The target was a winged helix-turn-helix transcriptional regulator from Archaea.

Target sequence: MKEINQRIIKFFDALADETRLKILVTVSKGPMTVKDIHSSVGELTLSAISHQLKMMAGLDIVKFEKKGRKKYYRLSDAYCWCPLRDAFSQMNKKTKCPHCAELFEKGGNLIQD

Starting binder sequence: SPYESDIALADAMELAFDALKDDRPISPERLRRIIRELEELARNASRLLRRIAKVFIRLLRERIANQ

This is the structural model for those sequences.
């Protein structure tokens, strides 16, 4: 419904930013600290990168785990390219991707949560 | 169906992401092929999908220039 489209739009809108996509590509090689990510995406300050990571964590695109005093970021287990394919396939109601099914069942049970 | 090209665009974006993630050298010809696919598929895509494709294209071109 309309709320489902809003969540999908928010997810894809997060990908439509060069800086955020660079951070995402870098973190996909993870696990990484903010300092490690900054070494690869040096045009931003550490605080700007940390802010972007916090935003992406709120969208369940990335996660972190603490080991000692350091936070190690990685792609979320829920991260998947399937939301684009699933949005269009759900209009046809034909997707069988297991990863997308888990996303929509567990915590991605649509925007109406 | 009208959604097959959007699915193909999603596949091309995933391929672009995987290429950008790989630290090993990738032939410039392969990177240019991904760019051409994104450009072709994005021509009739929604505004949001076109924006995302443009970001991938920019990053892929940057990768070619820096290898």
């Amino acid at each position: 419904m309309k709320e489902i489209n809003q969540r999908i739009i928010k997810f894809f809108d997060a990908l439509a930013d060069e800086t955020r996509l660079k951070i995402l590509v870098t973190v996909s090689k993870g696990p990484m600290t903010v300092k490690d990510i900054h070494s690869s995406v040096g045009e931003l300050t550490l605080s700007a990168i940390s802010h972007q990571l916090k935003m992406m964590a709120g969208l369940d695109i990335v996660k972190f785990e603490k080991k000692g005093r350091k936070k190690y970021y990685r792609l979320s287990d829920a991260y998947c390219w399937c939301p684009l394919r699933d949005a269009f396939s759900q209009m046809n109601k034909k997707t069988k991707c297991p990863h997308c099914a888990e996303l929509f069942e567990k915590g991605g049970n649509l925007i109406q949560d | 169906s009208p959604y097959e090209s959007d699915i193909a665009l999603a596949d091309a974006m995933e391929l672009a992401f995987d290429a950008l993630k790989d630290d090993r050298p990738i032939s410039p010809e392969r990177l240019r092929r991904i760019i051409r696919e994104l450009e072709e598929l994005a021509r009739n895509a929604s505004r949001l999908l076109r924006r995302i494709a443009k970001v991938f294209i920019r990053l892929l071109r940057e990768r070619i220039a820096n290898q």

Every structure here, and every verdict on whether binding rose, fell or held, came from computation rather than measurement.

## Round 1: I52V and L59H

Modeling suggested that I52V with L59H greatly loosened binding relative to the template, our best design so far and at this point the starting sequence. No reliable pose emerged. In the binder's third helix, I52 had rested on target F12, L15 and A16, and L59 on target E18, L21 and K22. Valine shortens one side chain and histidine makes the other more polar, so either could have spoiled the fit.

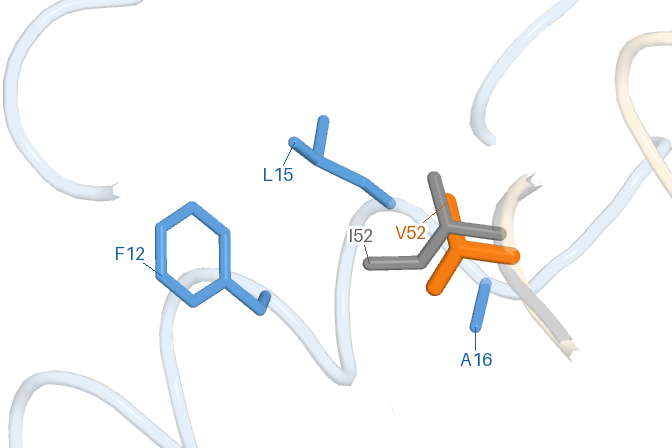
I52V laid onto the earlier pose near target F12, L15 and A16, with the old side chain gray, the new one orange and target residues blue. These views use one predicted model apiece and draw its polar contacts as dashes; a bond that most other predictions lack is treated as absent in the text.

## Round 2: E14W and L59Q

The E14W, L59Q variant was expected to bind far less tightly than the template, and it could not be placed with confidence. E14, in the binder's first helix, had lain against target W81 and formed a salt bridge with target R85. Tryptophan cannot supply that charge, while glutamine at 59 again put a polar group where leucine had been. Both were plausible costs.

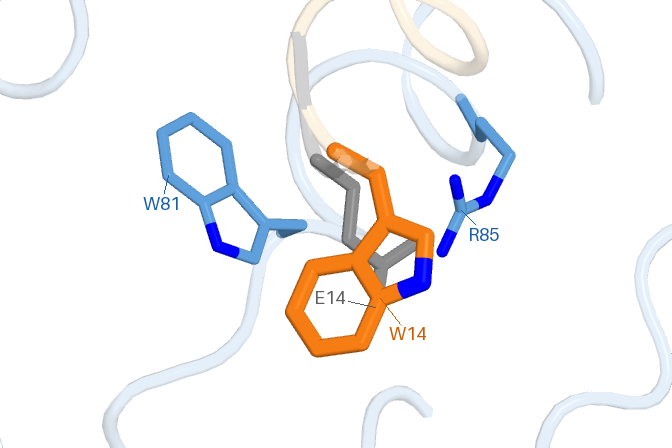
E14W laid onto the earlier pose, beside target W81 and R85.

## Round 3: E14H and D23K

E14H together with D23K likely disfavored complex formation strongly, and the binder's position became uncertain. Each replacement removed an acid from a salt bridge: E14 had paired with target R85, and D23, in a binder loop, with target K29. Lysine at 23 could also repel K29. This hinted that the target's basic residues needed acidic partners, without showing which pairing mattered more.

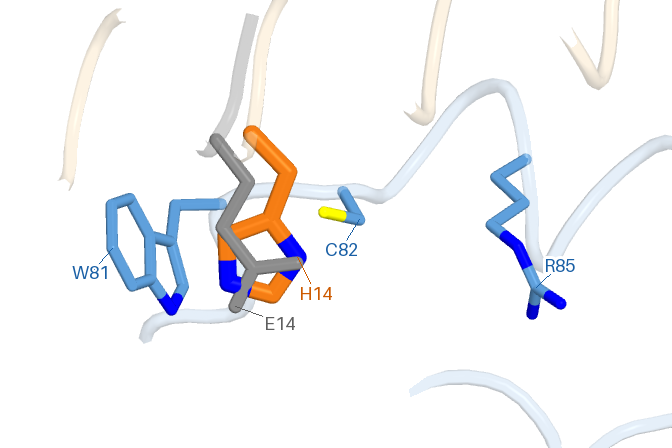
E14H with target W81, C82 and R85.

## Round 4: I7A and L49M

In the I7A, L49M variant, predicted recognition of the target was about equal to the template's. In the first helix, I7 had touched target R85, whereas alanine touched target F88. In the third, L49 had met F88, whereas the flexible methionine met target F12. Both positions kept a nonpolar contact, perhaps explaining the tolerance. We stayed with the starting design.

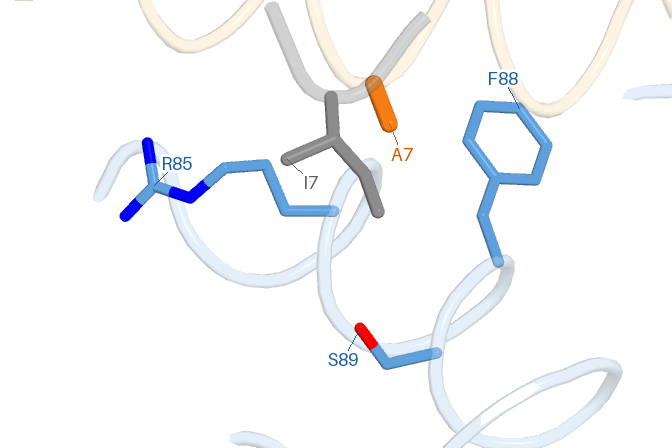
I7A with target R85, F88 and S89.

## Round 5: K21E and V55L

Next came K21E with V55L, and predicted affinity fell sharply, with no dependable pose. Binder K21, in the first helix, had leaned on target S28, and glutamate reversed its charge. V55, in the third helix, had nestled against target A16, D17, E18 and L21. Leucine is just as greasy but reaches farther, and it may have crowded that spot.

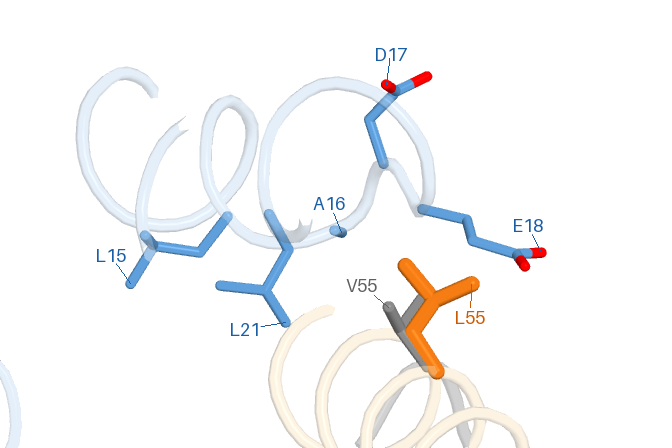
V55L laid onto the earlier pose, among target L15, A16, D17, E18 and L21.

## Round 6: Y3A and K21R

The modeled complex suggested that Y3A with K21R left binding essentially unchanged. Y3, near the start of the first helix, had covered target M91 and N92, while alanine only grazed target F88 and N92. Arginine at 21 kept the contact with target S28 and added hydrogen bonds to it, including to its backbone. A gain may have offset a loss, or both may have been minor. Neither replacement was kept.

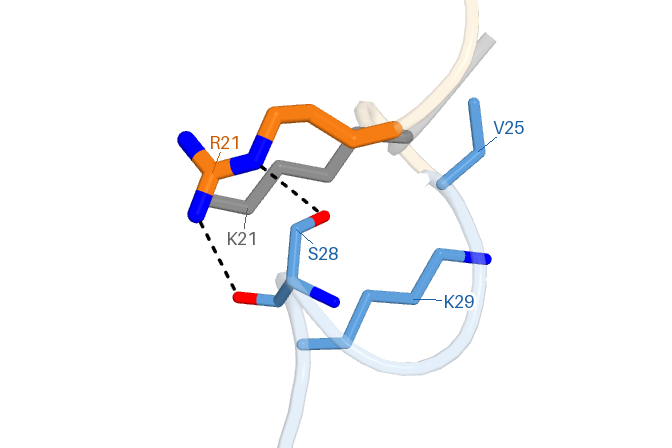
K21R with target V25, S28 and K29.

## Round 7: D6N and A10D

The D6N, A10D variant was predicted to bind much more weakly than the template, and no convincing arrangement was found. On the binder's first helix, D6 had touched target F88, and A10 target L84. Asparagine keeps roughly the shape of aspartate, so the likelier culprit was the new charge at 10, which would be costly to bury against a leucine.

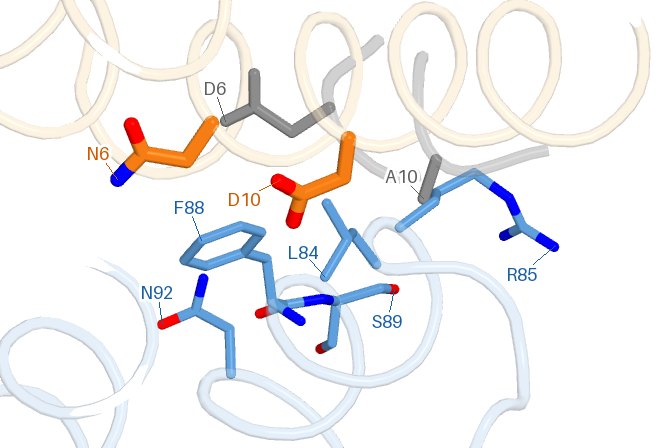
A10D and D6N with target L84, R85, F88, S89 and N92.

## Round 8: A10D and I52T

A10D paired with I52T likely made complex formation far less favorable, again without a trustworthy pose. Aspartate once more replaced the alanine facing target L84. Threonine brought a shorter side chain and a hydroxyl to where I52 had met target F12, L15 and A16. Both put polar atoms against nonpolar surface, a reasonable explanation, although their shares could not be separated.

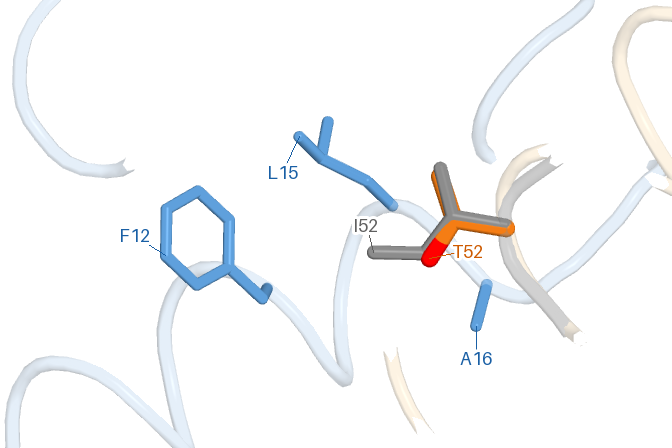
I52T laid onto the earlier pose, near target F12, L15 and A16.

## Round 9: D11G and K21R

With D11G and K21R, computed recognition stayed about level with the template. Glycine in the first helix gave up D11's salt bridge to target R85, and binder V55 lost contact with target D17. Arginine again hydrogen bonded to target S28, and also reached target K29. The D11 bridge thus looked dispensable in this setting, perhaps because binder E14 was still available to R85. The template stood.

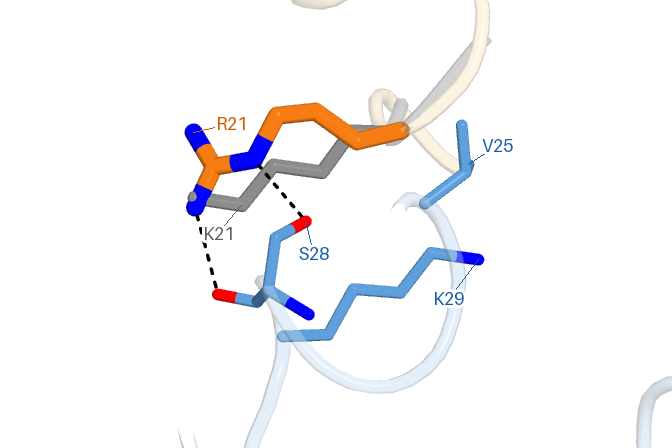
K21R with target V25, S28 and K29, the old binder laid onto the new pose.

## Round 10: A10V and M13F

For A10V with M13F, predicted affinity improved. Both sat in the binder's first helix. Alanine at 10 had touched target L84, and valine extended that contact to target R85. M13 had only brushed target W81 and L84, whereas phenylalanine settled against W81. Added nonpolar bulk, including an aromatic partner for the tryptophan, probably filled the interface better. The credit belonged to the pair, and this variant became the template.

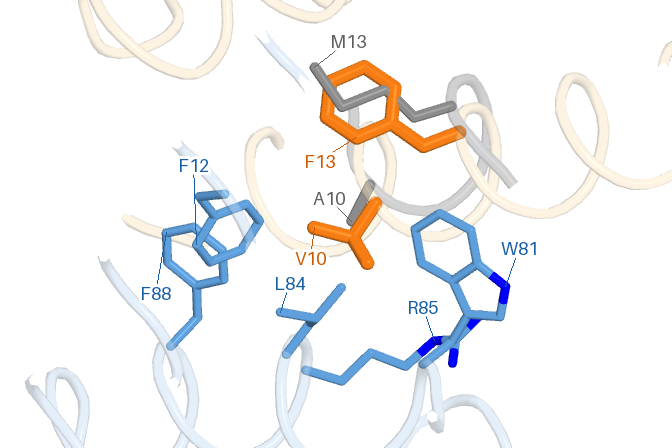
A10V and M13F with target F12, W81, L84, R85 and F88.

## Round 11: F17M and L59R

Modeling indicated that F17M with L59R bound far more loosely than the new template, leaving the pose unresolved. Binder F17, in the first helix, had spanned target L21, L24, V25, S28 and W81, a largely hydrophobic patch that methionine might fill less well than a flat ring. Arginine at 59 could in principle pair with target E18, but it also brought charge toward target L21 and K22.

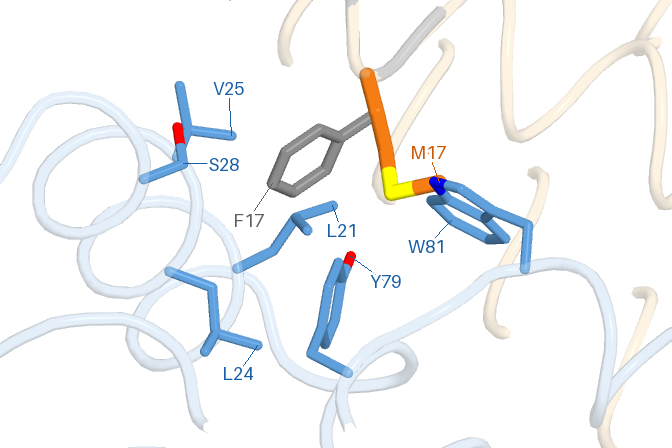
F17M laid onto the earlier pose, among target L21, L24, V25, S28, Y79 and W81.

## Round 12: F17L and L59F

The F17L, L59F variant was also expected to bind far less tightly, and it had no well-defined placement. Both positions stayed hydrophobic, yet leucine offered less surface to the patch around target V25 and W81, and phenylalanine needed more room beside target E18, L21 and K22. Shape therefore seemed to matter as well as greasiness, though neither position was ever changed alone.

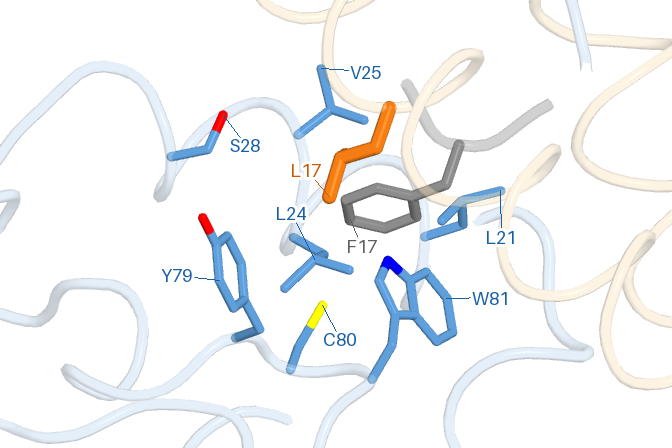
F17L with target L21, L24, V25, S28, Y79, C80 and W81.

## Round 13: K21R and V55H

K21R combined with V55H likely hindered complex formation severely, and no credible pose remained. Arginine facing target S28 had been tolerated in rounds 6 and 9, so suspicion fell on histidine. Like the leucine in round 5, it was larger than V55, suggesting little spare room against target A16, D17, E18 and L21.

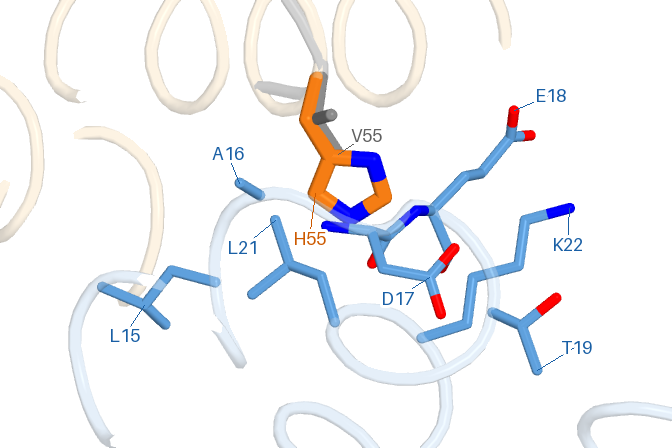
V55H laid onto the earlier pose, among target L15, A16, D17, E18, T19, L21 and K22.

## Round 14: V10M and K21M

In the V10M, K21M variant, predicted recognition was far poorer than in the template, and the binding geometry was uncertain. Binder V10 had fitted against target L84 and R85, where a long methionine may have been too much. Methionine at 21 removed the positive charge next to target S28. Either change could have been responsible.

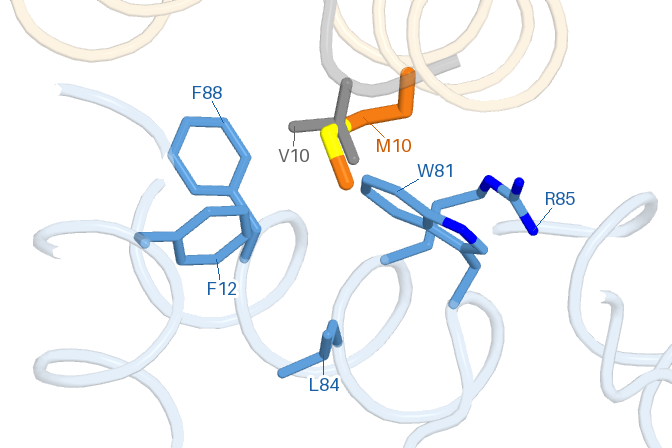
V10M with target F12, W81, L84, R85 and F88.

## Round 15: K21R and L49M

Then came K21R with L49M, and computed affinity rose. Arginine added hydrogen bonds to target S28, including its backbone, where lysine had merely rested. Methionine at 49 touched both target F12 and F88, where leucine had reached only F88. Meanwhile binder Y3 lost contact with F88, and binder V10 with target L84.

Each replacement had earlier appeared in neutral pairs, so the gain may have depended on their combination or on the V10 and F13 now present. Both were carried into the template.

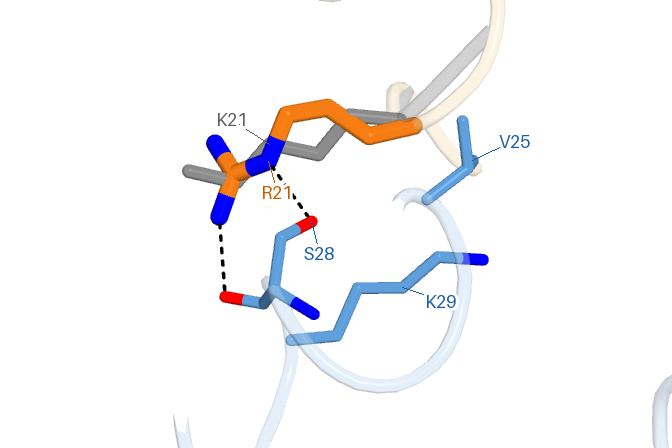
K21R with target V25, S28 and K29, the old binder laid onto the new pose.

## Round 16: V10A and M49L

The modeled complex suggested that V10A with M49L, both returns to starting residues, weakened binding. In the current template, V10 touched target F12, W81, R85 and F88, while alanine reached only L84 and R85. Leucine at 49 exchanged methionine's contacts with F12 and F88 for one with L84. Together they withdrew from the target's aromatic cluster, which probably explained the decline, so V10 and M49 stayed.

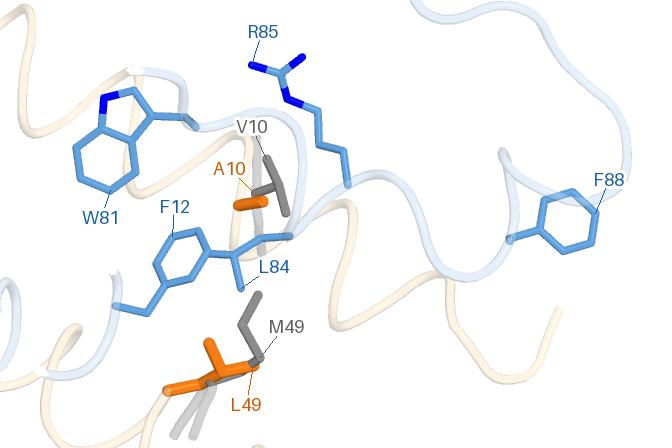
V10A and M49L with target F12, W81, L84, R85 and F88.

## Round 17: D6Y and R51E

The D6Y, R51E variant was expected to bind less tightly than the template. Tyrosine kept the contact with target F88, reached target I111 and hydrogen bonded to its backbone. Binder S1 and Y3 also gained contacts, though V10 lost target R85. In the third helix, R51 had lain on target A16, but glutamate found no stable partner. Its charge may have been unwelcome near target D13, which had paired with R51 in the starting design. The added contacts did not rescue the pair.

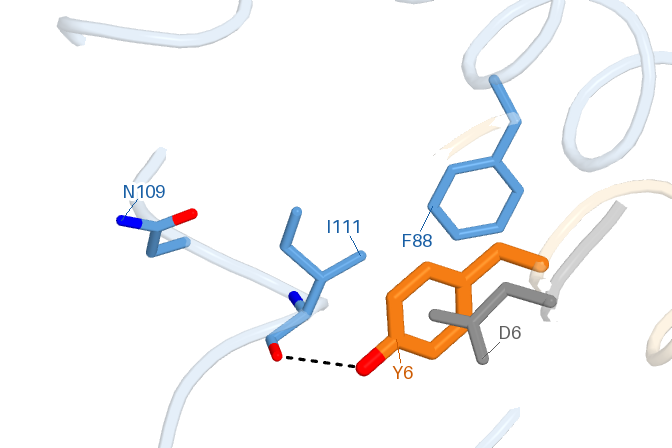
D6Y with target F88, N109 and I111.

## Round 18: Y3N and L48P

Y3N with L48P likely disfavored complex formation. Binder Y3 had been only skimming target N92, so asparagine's lack of a lasting contact seemed a small loss. L48 had rested on target F12, and proline gave that up. Proline also lacks the backbone hydrogen a helix uses, so it may have disturbed the third helix. Binder V10 regained target L84, but the template was retained.

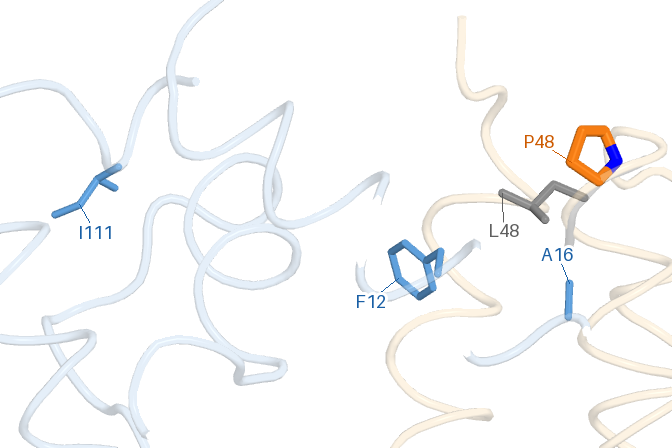
L48P with target F12, A16 and I111.

## Round 19: L20I and I52L

With L20I and I52L, predicted recognition was poorer than in the template. The direct contacts did not explain this: position 20, in the first helix, still met target V25, and position 52 still met target F12, L15 and A16. Elsewhere, binder R21 lost its hydrogen bonds to target S28 and V10 lost target F12, while Y3, V10 and R51 picked up other contacts. Moving a side-chain branch may have been enough to shift the binder's seating.

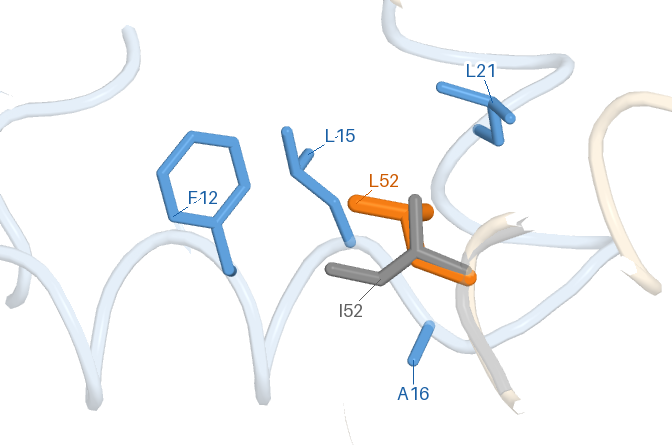
I52L with target F12, L15, A16 and L21, the old binder laid onto the new pose.

## What the predictions favored

The best design was the template from round 15, carrying A10V, M13F, K21R and L49M. It was predicted to bind far better than the starting design, with a confidently modeled interface.

Final binder sequence: SPYESDIALVDAFELAFDALRDDRPISPERLRRIIRELEELARNASRLMRRIAKVFIRLLRERIANQ

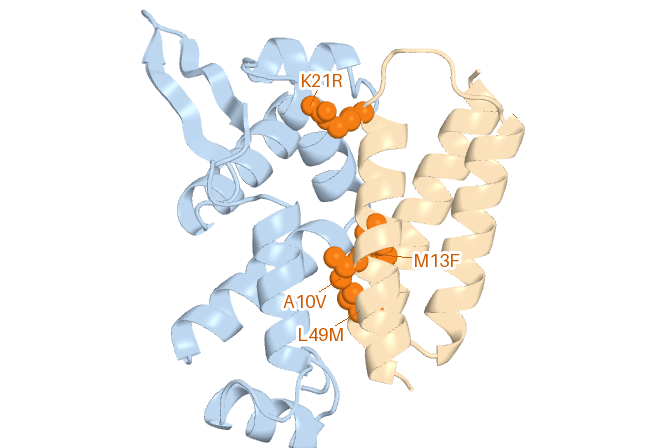
The whole final complex, with the target pale blue, the binder pale orange and the side chains that differ from the start as orange spheres.

The predictions favored a closely fitted hydrophobic face built from the binder's first and third helices. Against target F12, W81 and F88, that meant a compact V10, an aromatic F13 and a flexible M49, with L48 also meeting F12. Binder F17 covered the patch around target L21, V25 and W81, with L20 beside it. Along the third helix, branched nonpolar I52, V55 and L59 followed the target surface from F12 to K22.

Around that core, the favored design placed acids at 14 and 23 opposite target R85 and K29, and arginine at 21 to hydrogen bond with target S28. It kept R51 over target A16, along with untested salt bridges from R58 and E62 to target E18 and K22. Positions 3, 7 and 11 appeared more forgiving.

Because replacements always came in pairs, the cautions were inferences. The predictions argued against a charge or a long side chain at 10, loss of the ring at 17, more bulk at 55, proline at 48, and removal or reversal of the charges at 14, 21, 23 and 51. At 52 and 59, even variants with similar hydrophobic residues fared worse, so the modeled target seemed to want a particular shape as well as nonpolar chemistry.